# Candidate Binders for an XRE Family Transcriptional Regulator from Rhizobiaceae

Target, XRE family transcriptional regulator: MSMTTPILHEVTKVSATQDVDVYIVNVDLTDMNGERYVCDYCSRPDDSFGLNPIIRAWLTDNPDFPIDPYVPPAEPTAEELRAMMPPISPRQLRLALVRNGHSLASVDAAISALPDGQEKEESQIAWEYGTSFERLSPTLQAVAGALQMAPESVDVMWSQALAI

Starting binder, a minibinder: SISEKELLKKFYLFFKKLSEEEQRFIIRAYKEYKPPLKSLKMIRNLFKLAMFSESKFEKFKELVNQ

Here is the predicted structure of the unmutated complex.
Amino acid sequence: MSMTTPILHEVTKVSATQDVDVYIVNVDLTDMNGERYVCDYCSRPDDSFGLNPIIRAWLTDNPDFPIDPYVPPAEPTAEELRAMMPPISPRQLRLALVRNGHSLASVDAAISALPDGQEKEESQIAWEYGTSFERLSPTLQAVAGALQMAPESVDVMWSQALAI
Amino acid sequence: SISEKELLKKFYLFFKKLSEEEQRFIIRAYKEYKPPLKSLKMIRNLFKLAMFSESKFEKFKELVNQ
Repeated sequence: MSMTTPILHEVTKVSATQDVDVYIVNVDLTDMNGERYVCDYCSRPDDSFGLNPIIRAWLTDNPDFPIDPYVPPAEPTAEELRAMMPPISPRQLRLALVRNGHSLASVDAAISALPDGQEKEESQIAWEYGTSFERLSPTLQAVAGALQMAPESVDVMWSQALAI
Repeated sequence: SISEKELLKKFYLFFKKLSEEEQRFIIRAYKEYKPPLKSLKMIRNLFKLAMFSESKFEKFKELVNQ
């Protein structure tokens, strides 16, 4: 992938943040990879990397551009927080299930009880041969559902598994 | 260098130590940018979109290098 000189084509909006001299800038830009897009860019005065120096120069050259008030981001949903959880190994998952009162036999039974079809077979393959388990994987969600584990209980178990 | 699995684990540990507001900015940036979080470069770009200072990214790099 070739590197190109970044280009700031337009600034359409500048918004304040909770930090002095830090702005969210809506920009139309060409990045160092040569890709052109519009995005919200967080510009800090102390960042010398990437596109920031170009954006800081623009801010200096345009001191009268209107600055919208700070609006904090929406509170993340539980699902969004779960998406940030790292994967665990088959050993971690099995140990965490057992330590939370779920025998391996009960897990095997839960998978066997899934409706026949491709989804069940993929869950069996993932359980038997998977090398990594994602917090939001279909297999994990199916097993947790069959074991009647609340999503919050799975969150606790996941945190315990990460420490193993 | 660090494996993807270990990098993701260290990123999550760092994320959990962030303030609630900092976590909100990370989640927003992740939704908009959707990086695969496979390298320090991708995480650095996420930090920039989340309004984090370069010194905050350097602290994350210190955690990675422990």

Every structure and every effect on binding described here was computed; none was measured at the bench.

## p.Phe11Glu with p.Glu21Tyr

The first candidate carried two replacements. Phe11, on the binder's first helix, lay against the target's Met84. Glu21, on the second helix, hydrogen-bonded to the target's Tyr70.

Within the binder, the paired change was predicted to decrease affinity for the target, and by a wide margin. The starting design remained the incumbent. The model gave no trustworthy placement for this variant, so its new contacts cannot be read. A charged glutamate probably suits nonpolar Met84 poorly, but the pair does not show which replacement did the harm.

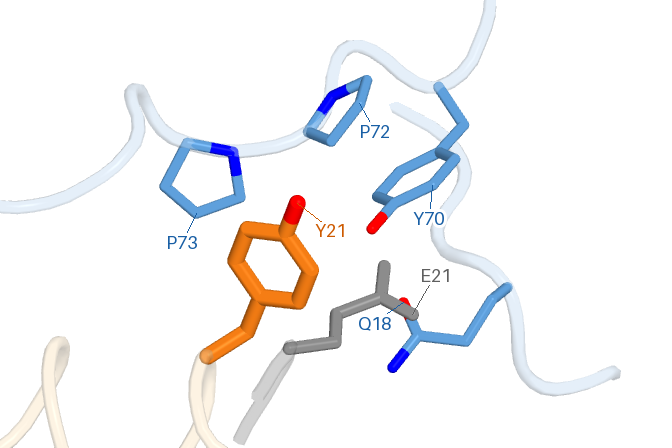
Close-up of p.Glu21Tyr laid onto the earlier pose, with the old side chain gray, the new one orange and target residues Gln18, Tyr70, Pro72 and Pro73 blue. These views use one predicted model apiece and draw its polar contacts as dashes; some don't hold up in repeat predictions, and the text doesn't count them.

## p.Arg28Val with p.Arg44Trp

Arg28, on helix 2, made only slight contact with the target's Ile24 and Pro73. The binder's Arg44, on helix 3, packed against the target's Phe49. Valine and tryptophan took their places.

A note on this pair: it was predicted to weaken affinity for the target, and the incumbent stood. No reliable pose emerged, and the earlier contacts alone do not explain the loss. Tryptophan might have been expected to stack on Phe49, but nothing in the model confirms that it did.

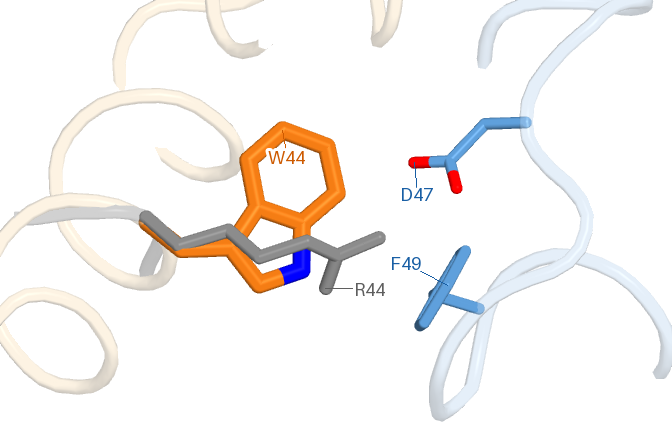
Close-up of p.Arg44Trp laid onto the earlier pose, near target residues Asp47 and Phe49.

## p.Lys5Thr, p.Phe11Ile and p.Met51Val

Three replacements came together here. Lys5, on helix 1, grazed the target's Ser89 and Gln92. Phe11 covered Met84. Met51, in the loop after helix 3, packed on the target's Thr17, Ile24 and Cys42, while its backbone hydrogen-bonded to the target's Arg44.

The triple variant should, by prediction, bind the target far less tightly than the incumbent, which was therefore kept. Its pose was too uncertain to interpret. Isoleucine and valine are nonpolar but smaller than the residues they replaced, so thinner packing is a plausible cause; the three effects cannot be separated.

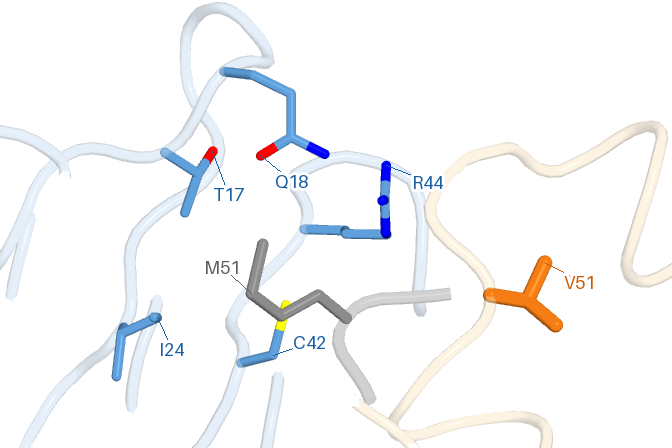
Close-up of p.Met51Val laid onto the earlier pose, with target residues Thr17, Gln18, Ile24, Cys42 and Arg44.

## p.Phe11Tyr with p.Lys48Phe

Tyrosine replaced Phe11, the helix 1 residue resting on the target's Met84. Phenylalanine replaced Lys48, a helix 3 residue in light contact with the target's Tyr41, Cys42, Asp47 and Phe49.

The entry for this candidate, binder against target, was a large predicted regression from the incumbent, which stayed in place. The new contacts could not be placed with confidence. Losing a positive charge near Asp47 may have contributed, as may the added hydroxyl at position 11, but the pair leaves their shares unknown.

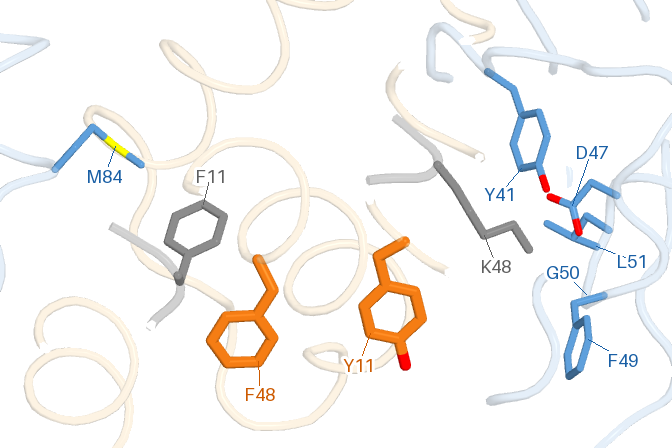
Close-up of p.Phe11Tyr and p.Lys48Phe laid onto the earlier pose, with target residues Tyr41, Asp47, Phe49, Gly50, Leu51 and Met84.

## p.Glu20Ser with p.Phe52Ile

Glu20, on helix 2, sat close to the target's Glu75, one negative charge near another. Phe52, in the loop after helix 3, hydrogen-bonded through its backbone to the target's Arg44.

This variant was predicted to bind the target better, and both replacements were carried forward in a new incumbent. Ser20 only brushed Glu75, and Ile52 kept no lasting contact. The binder also shifted: Lys5 hydrogen-bonded to the target's Gln92, and Arg24 formed a salt bridge with Glu80. Relief of the repulsion at Glu75 is a reasonable inference, though p.Phe52Ile was not tested apart from it.

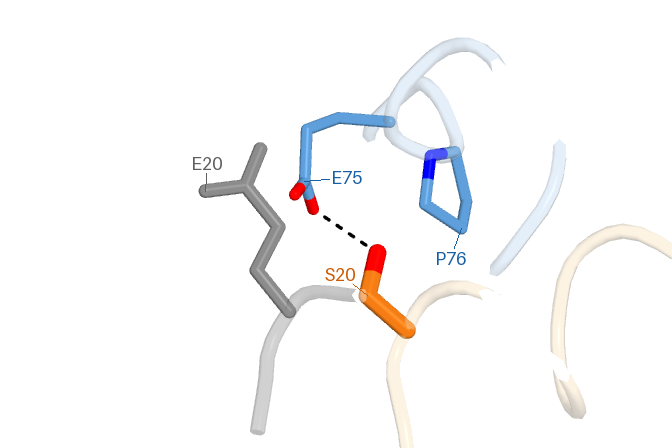
Close-up of p.Glu20Ser beside target residues Glu75 and Pro76.

## p.Gln23Met with p.Ser55Asn

Gln23, on helix 2, lightly touched the target's Pro76 and Leu81. Ser55, at the start of helix 4, hydrogen-bonded to the target's Asp47. Methionine and asparagine replaced them.

As for their effect, the two together were predicted to hurt binding to the target, and the incumbent was retained. Neither new residue held a lasting contact. The pose moved, Lys5 lost its bond to Gln92, and Arg24 exchanged its salt bridge with Glu80 for one with Glu75. Asparagine is polar like serine but larger, so size may have mattered at Asp47; the shift and the pairing keep that tentative.

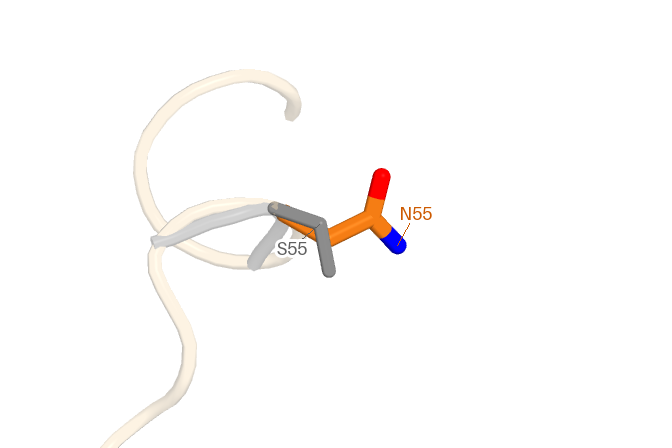
Close-up of p.Ser55Asn with the old binder laid onto the new pose, where no target residue lies close enough to be drawn.

## p.Lys31Tyr

This single replacement was on helix 2, where Lys31 formed a salt bridge with the target's Glu80.

Within the binder, the change to tyrosine was predicted to decrease its affinity for the target, so lysine was kept. Tyr31 packed on the target's Ala83 instead. The likely reason is electrostatic: tyrosine has no positive charge with which to answer Glu80, and the new packing apparently did not compensate.

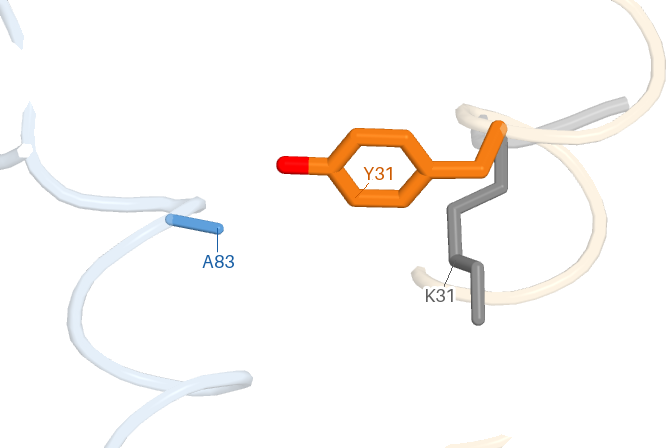
Close-up of p.Lys31Tyr with the old binder laid onto the new pose, near target residue Ala83.

## p.Tyr12Arg

Tyr12, on helix 1, lay across a largely nonpolar patch of the target: Met84, Met85, Pro86 and Leu162. Arginine replaced it.

A note on this replacement: it was predicted to weaken affinity for the target, and the incumbent stood. Arg12 still packed on Met84 and Pro86, hydrogen-bonded to the backbone of Met85 and formed a salt bridge with the target's Glu134. The contact with Leu162 was gone, however, and the pose had shifted. An aromatic ring probably suits this patch better than a charged chain, even one that finds an acidic partner.

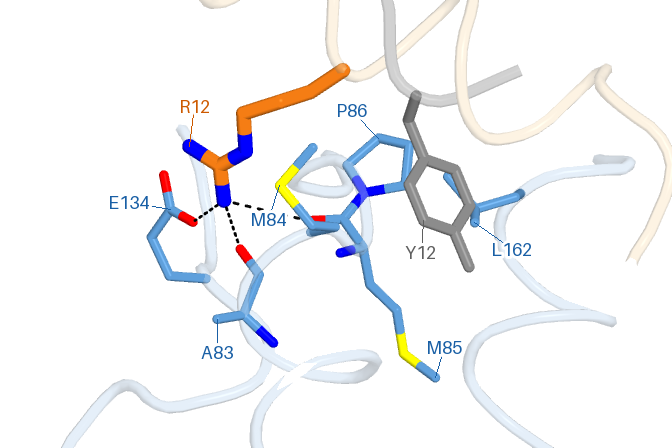
Close-up of p.Tyr12Arg with target residues Ala83, Met84, Met85, Pro86, Glu134 and Leu162.

## p.Met51Pro

In the incumbent, Met51 packed on the target's Asp40 and Tyr41 from the loop between helices 3 and 4. Proline was the sole replacement.

The variant should, by prediction, bind the target more tightly than the incumbent, and Pro51 was carried forward. It packed on Ile24 and Asp40. Elsewhere, Glu21 regained its hydrogen bond to Tyr70, Phe25 packed on Pro73, and Arg24 bridged to Glu75 rather than Glu80. Proline is compact, nonpolar and rigid, which may suit a loop resting on this surface.

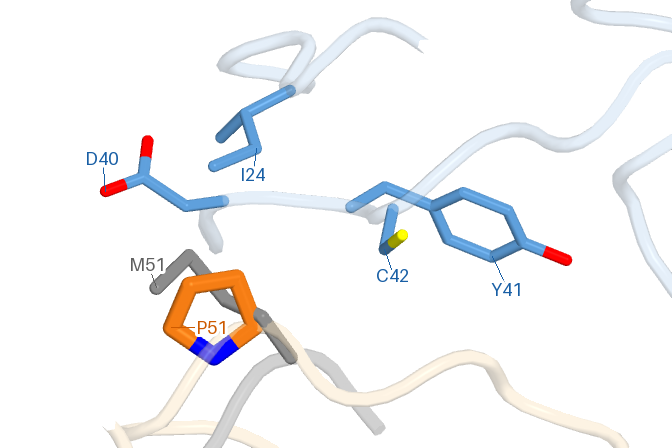
Close-up of p.Met51Pro with target residues Ile24, Asp40, Tyr41 and Cys42.

## p.Arg44Lys with p.Ile52Val

After the earlier shifts, the binder's Arg44 formed salt bridges with the target's Asp31 and Glu35. Ile52, in the nearby loop, barely met Cys42. Lysine and valine replaced them.

The entry for this pair, binder against target, was a predicted regression from the incumbent, which was kept. Neither new residue held a lasting contact, and the pose shifted, costing Lys31 its packing on Glu80. Lysine preserves the positive charge, so charge alone does not account for the result. The pairing leaves the cause open.

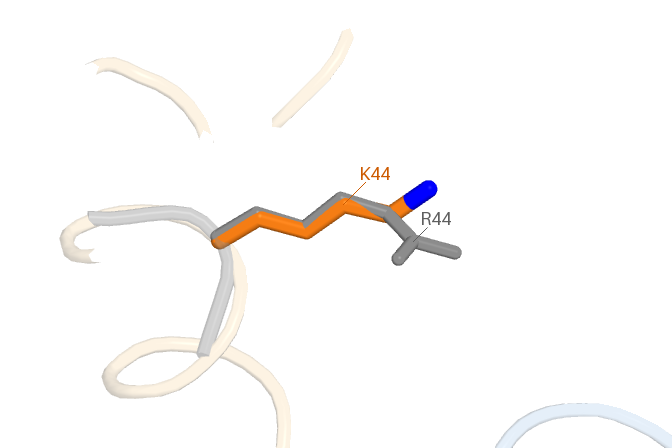
Close-up of p.Arg44Lys with the old binder laid onto the new pose, where no target residue lies close enough to be drawn.

## p.Phe25Lys

Phe25, on helix 2, packed on the target's Ile24 and Pro73. Lysine replaced it alone.

This variant was predicted to bind the target much worse, and phenylalanine stayed. Lys25 made only faint contact with Gln18 and Pro73. Lys9 lost its hydrogen bond to the backbone of Leu162, and Pro51 lost its packing on Ile24. Lysine offers less nonpolar surface than phenylalanine, a plausible part of the loss.

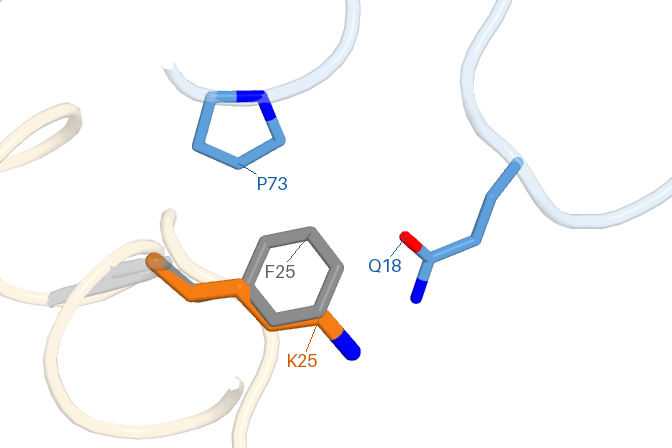
Close-up of p.Phe25Lys with the old binder laid onto the new pose, near target residues Gln18 and Pro73.

## p.Glu21Ile, p.Ile27Asp and p.Glu54Gln

Glu21 hydrogen-bonded to the target's Tyr70 and packed on Gln18, though it sat near acidic Asp19. Ile27, also on helix 2, packed on Pro76, Glu80, Leu81 and Met84. Glu54, on helix 4, hydrogen-bonded to Tyr41 and to the backbone of Leu51.

As for this trio, it was predicted to hurt binding to the target severely, and none of it was kept. No dependable pose was obtained. Aspartate at position 27 would bring a negative charge towards nonpolar side chains and Glu80, a likely liability, but the three contributions remain unresolved.

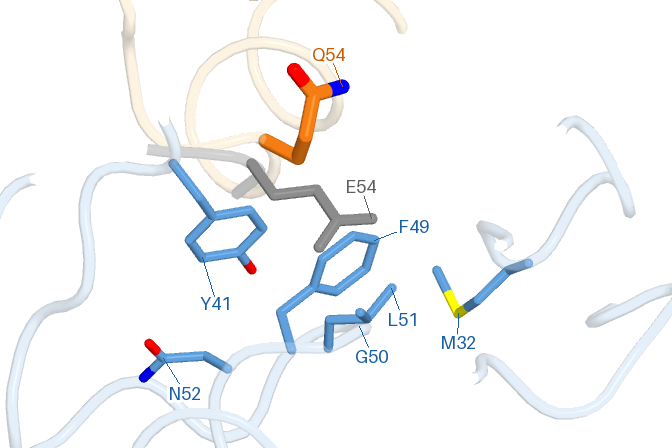
Close-up of p.Glu54Gln laid onto the earlier pose, with target residues Met32, Tyr41, Phe49, Gly50, Leu51 and Asn52.

## p.Leu8Gln, p.Tyr12Trp and p.Arg44Lys

Leu8, on helix 1, packed on the target's Pro87. Tyr12 covered Met84, Met85, Pro86 and Leu162. The binder's Arg44 bridged to Asp31 and Glu35.

Within the binder, the triple change was predicted to increase its affinity for the target, and all three replacements entered the new incumbent. Gln8 still packed on Pro87. Trp12 kept Met84, Met85 and Pro86 but not Leu162, while Lys44 found no lasting partner. Tryptophan's large aromatic surface may suit the methionine-proline patch, though it was never tested alone. The loss of Arg44's salt bridges did not prevent the gain.

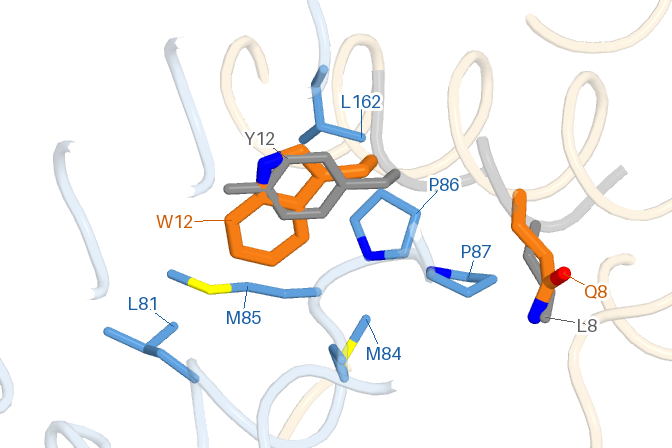
Close-up of p.Leu8Gln and p.Tyr12Trp with target residues Leu81, Met84, Met85, Pro86, Pro87 and Leu162.

## p.Phe25Arg

Phe25 still packed on the target's Ile24 and Pro73. Arginine was the only replacement.

A note on this one: it was predicted to improve affinity for the target, and Arg25 was carried forward. Its own contacts, with Thr17, Ile24 and Cys42, were slight. Nearby, Glu21 packed on Thr17 and Pro73 but lost its bond to Tyr70. These contacts do not clearly explain the gain. Nor does positive charge, since lysine at this position had fared much worse, albeit in an earlier incumbent.

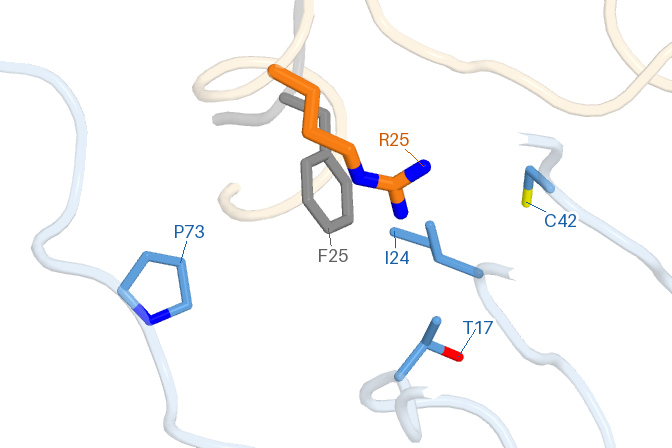
Close-up of p.Phe25Arg with target residues Thr17, Ile24, Cys42 and Pro73.

## p.Arg24Tyr with p.Glu54Lys

Arg24, on helix 2, packed on the target's Pro73, hydrogen-bonded to the backbones of Ala74 and Glu75, and formed a salt bridge with Glu80. Glu54 hydrogen-bonded to Tyr41 and to the backbone of Leu51.

The variant should, by prediction, bind the target far less tightly than the incumbent, which was retained. Tyr24 kept only Pro73, and Lys54 held no lasting contact. The lost polar contacts at both sites are the likely cause, in proportions the pair cannot reveal.

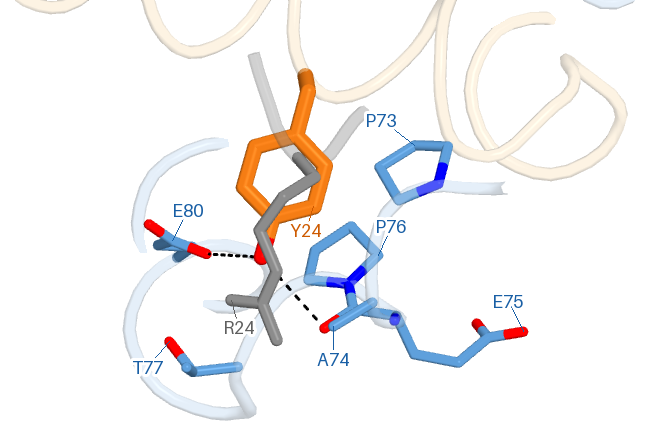
Close-up of p.Arg24Tyr with target residues Pro73, Ala74, Glu75, Pro76, Thr77 and Glu80.

## p.Arg25Tyr, p.Lys31Asp and p.Glu54Arg

Arg25 lightly touched the target's Thr17, Ile24 and Cys42. Lys31 bridged to Glu80, and Glu54 held Tyr41 and the backbone of Leu51.

The entry for this trio, binder against target, was a predicted regression from the incumbent, so none was adopted. Tyr25 packed on Pro73, Asp31 made no lasting contact, and Arg54 kept only Phe49. Reversing the charge opposite Glu80 probably hurt, but its share cannot be isolated.

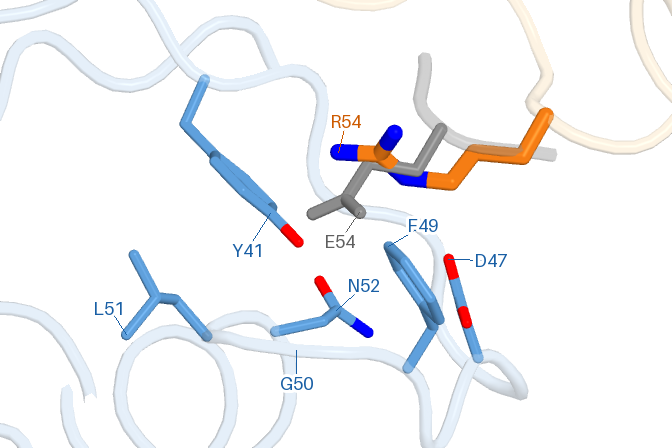
Close-up of p.Glu54Arg with target residues Tyr41, Asp47, Phe49, Gly50, Leu51 and Asn52.

## The best design

The p.Phe25Arg candidate finished as the overall best, predicted to bind far better than the starting design. It combines p.Leu8Gln, p.Tyr12Trp, p.Glu20Ser, p.Phe25Arg, p.Arg44Lys, p.Met51Pro and p.Phe52Ile.

Final binder: SISEKELQKKFWLFFKKLSSEEQRRIIRAYKEYKPPLKSLKMIKNLFKLAPISESKFEKFKELVNQ

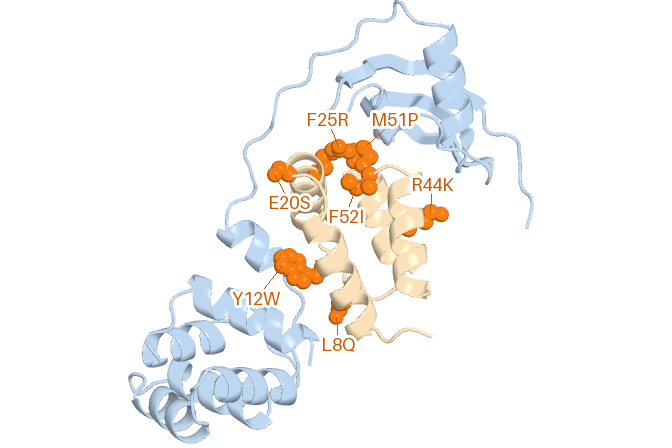
The whole final complex, with the target pale blue, the binder pale orange and the side chains that differ from the start shown as orange spheres.

## What this target wants from a binder

The predictions favor an aromatic face on helix 1, with Phe11, Trp12 and Phe15 covering the target's Met84 and its neighbors. Glutamate, isoleucine and tyrosine at position 11 all appeared in losing groups. At position 12, arginine lost on its own, whereas tryptophan belonged to a winning trio.

On helix 2, they favor positive side chains at positions 24 and 31, facing Glu80. Tyrosine at 31 lost alone; tyrosine at 24 and aspartate at 31 lost in company. Serine at 20 is favored over an acid beside Glu75, with the doubt that it arrived with another replacement. Ile27 supplies nonpolar contact near Met84, and aspartate there is best avoided. Position 25 favors arginine, not simply any positive residue.

At the other end, proline at 51 is favored against Ile24 and Asp40, on the evidence of a single replacement. Glu54 appears worth keeping for Tyr41 and the backbone of Leu51: glutamine, lysine and arginine all fell in losing groups. Ser55, which meets Asp47, also looks worth keeping, though asparagine was tried only in a pair. Position 44 is less clear, since lysine there featured in both a loss and a gain.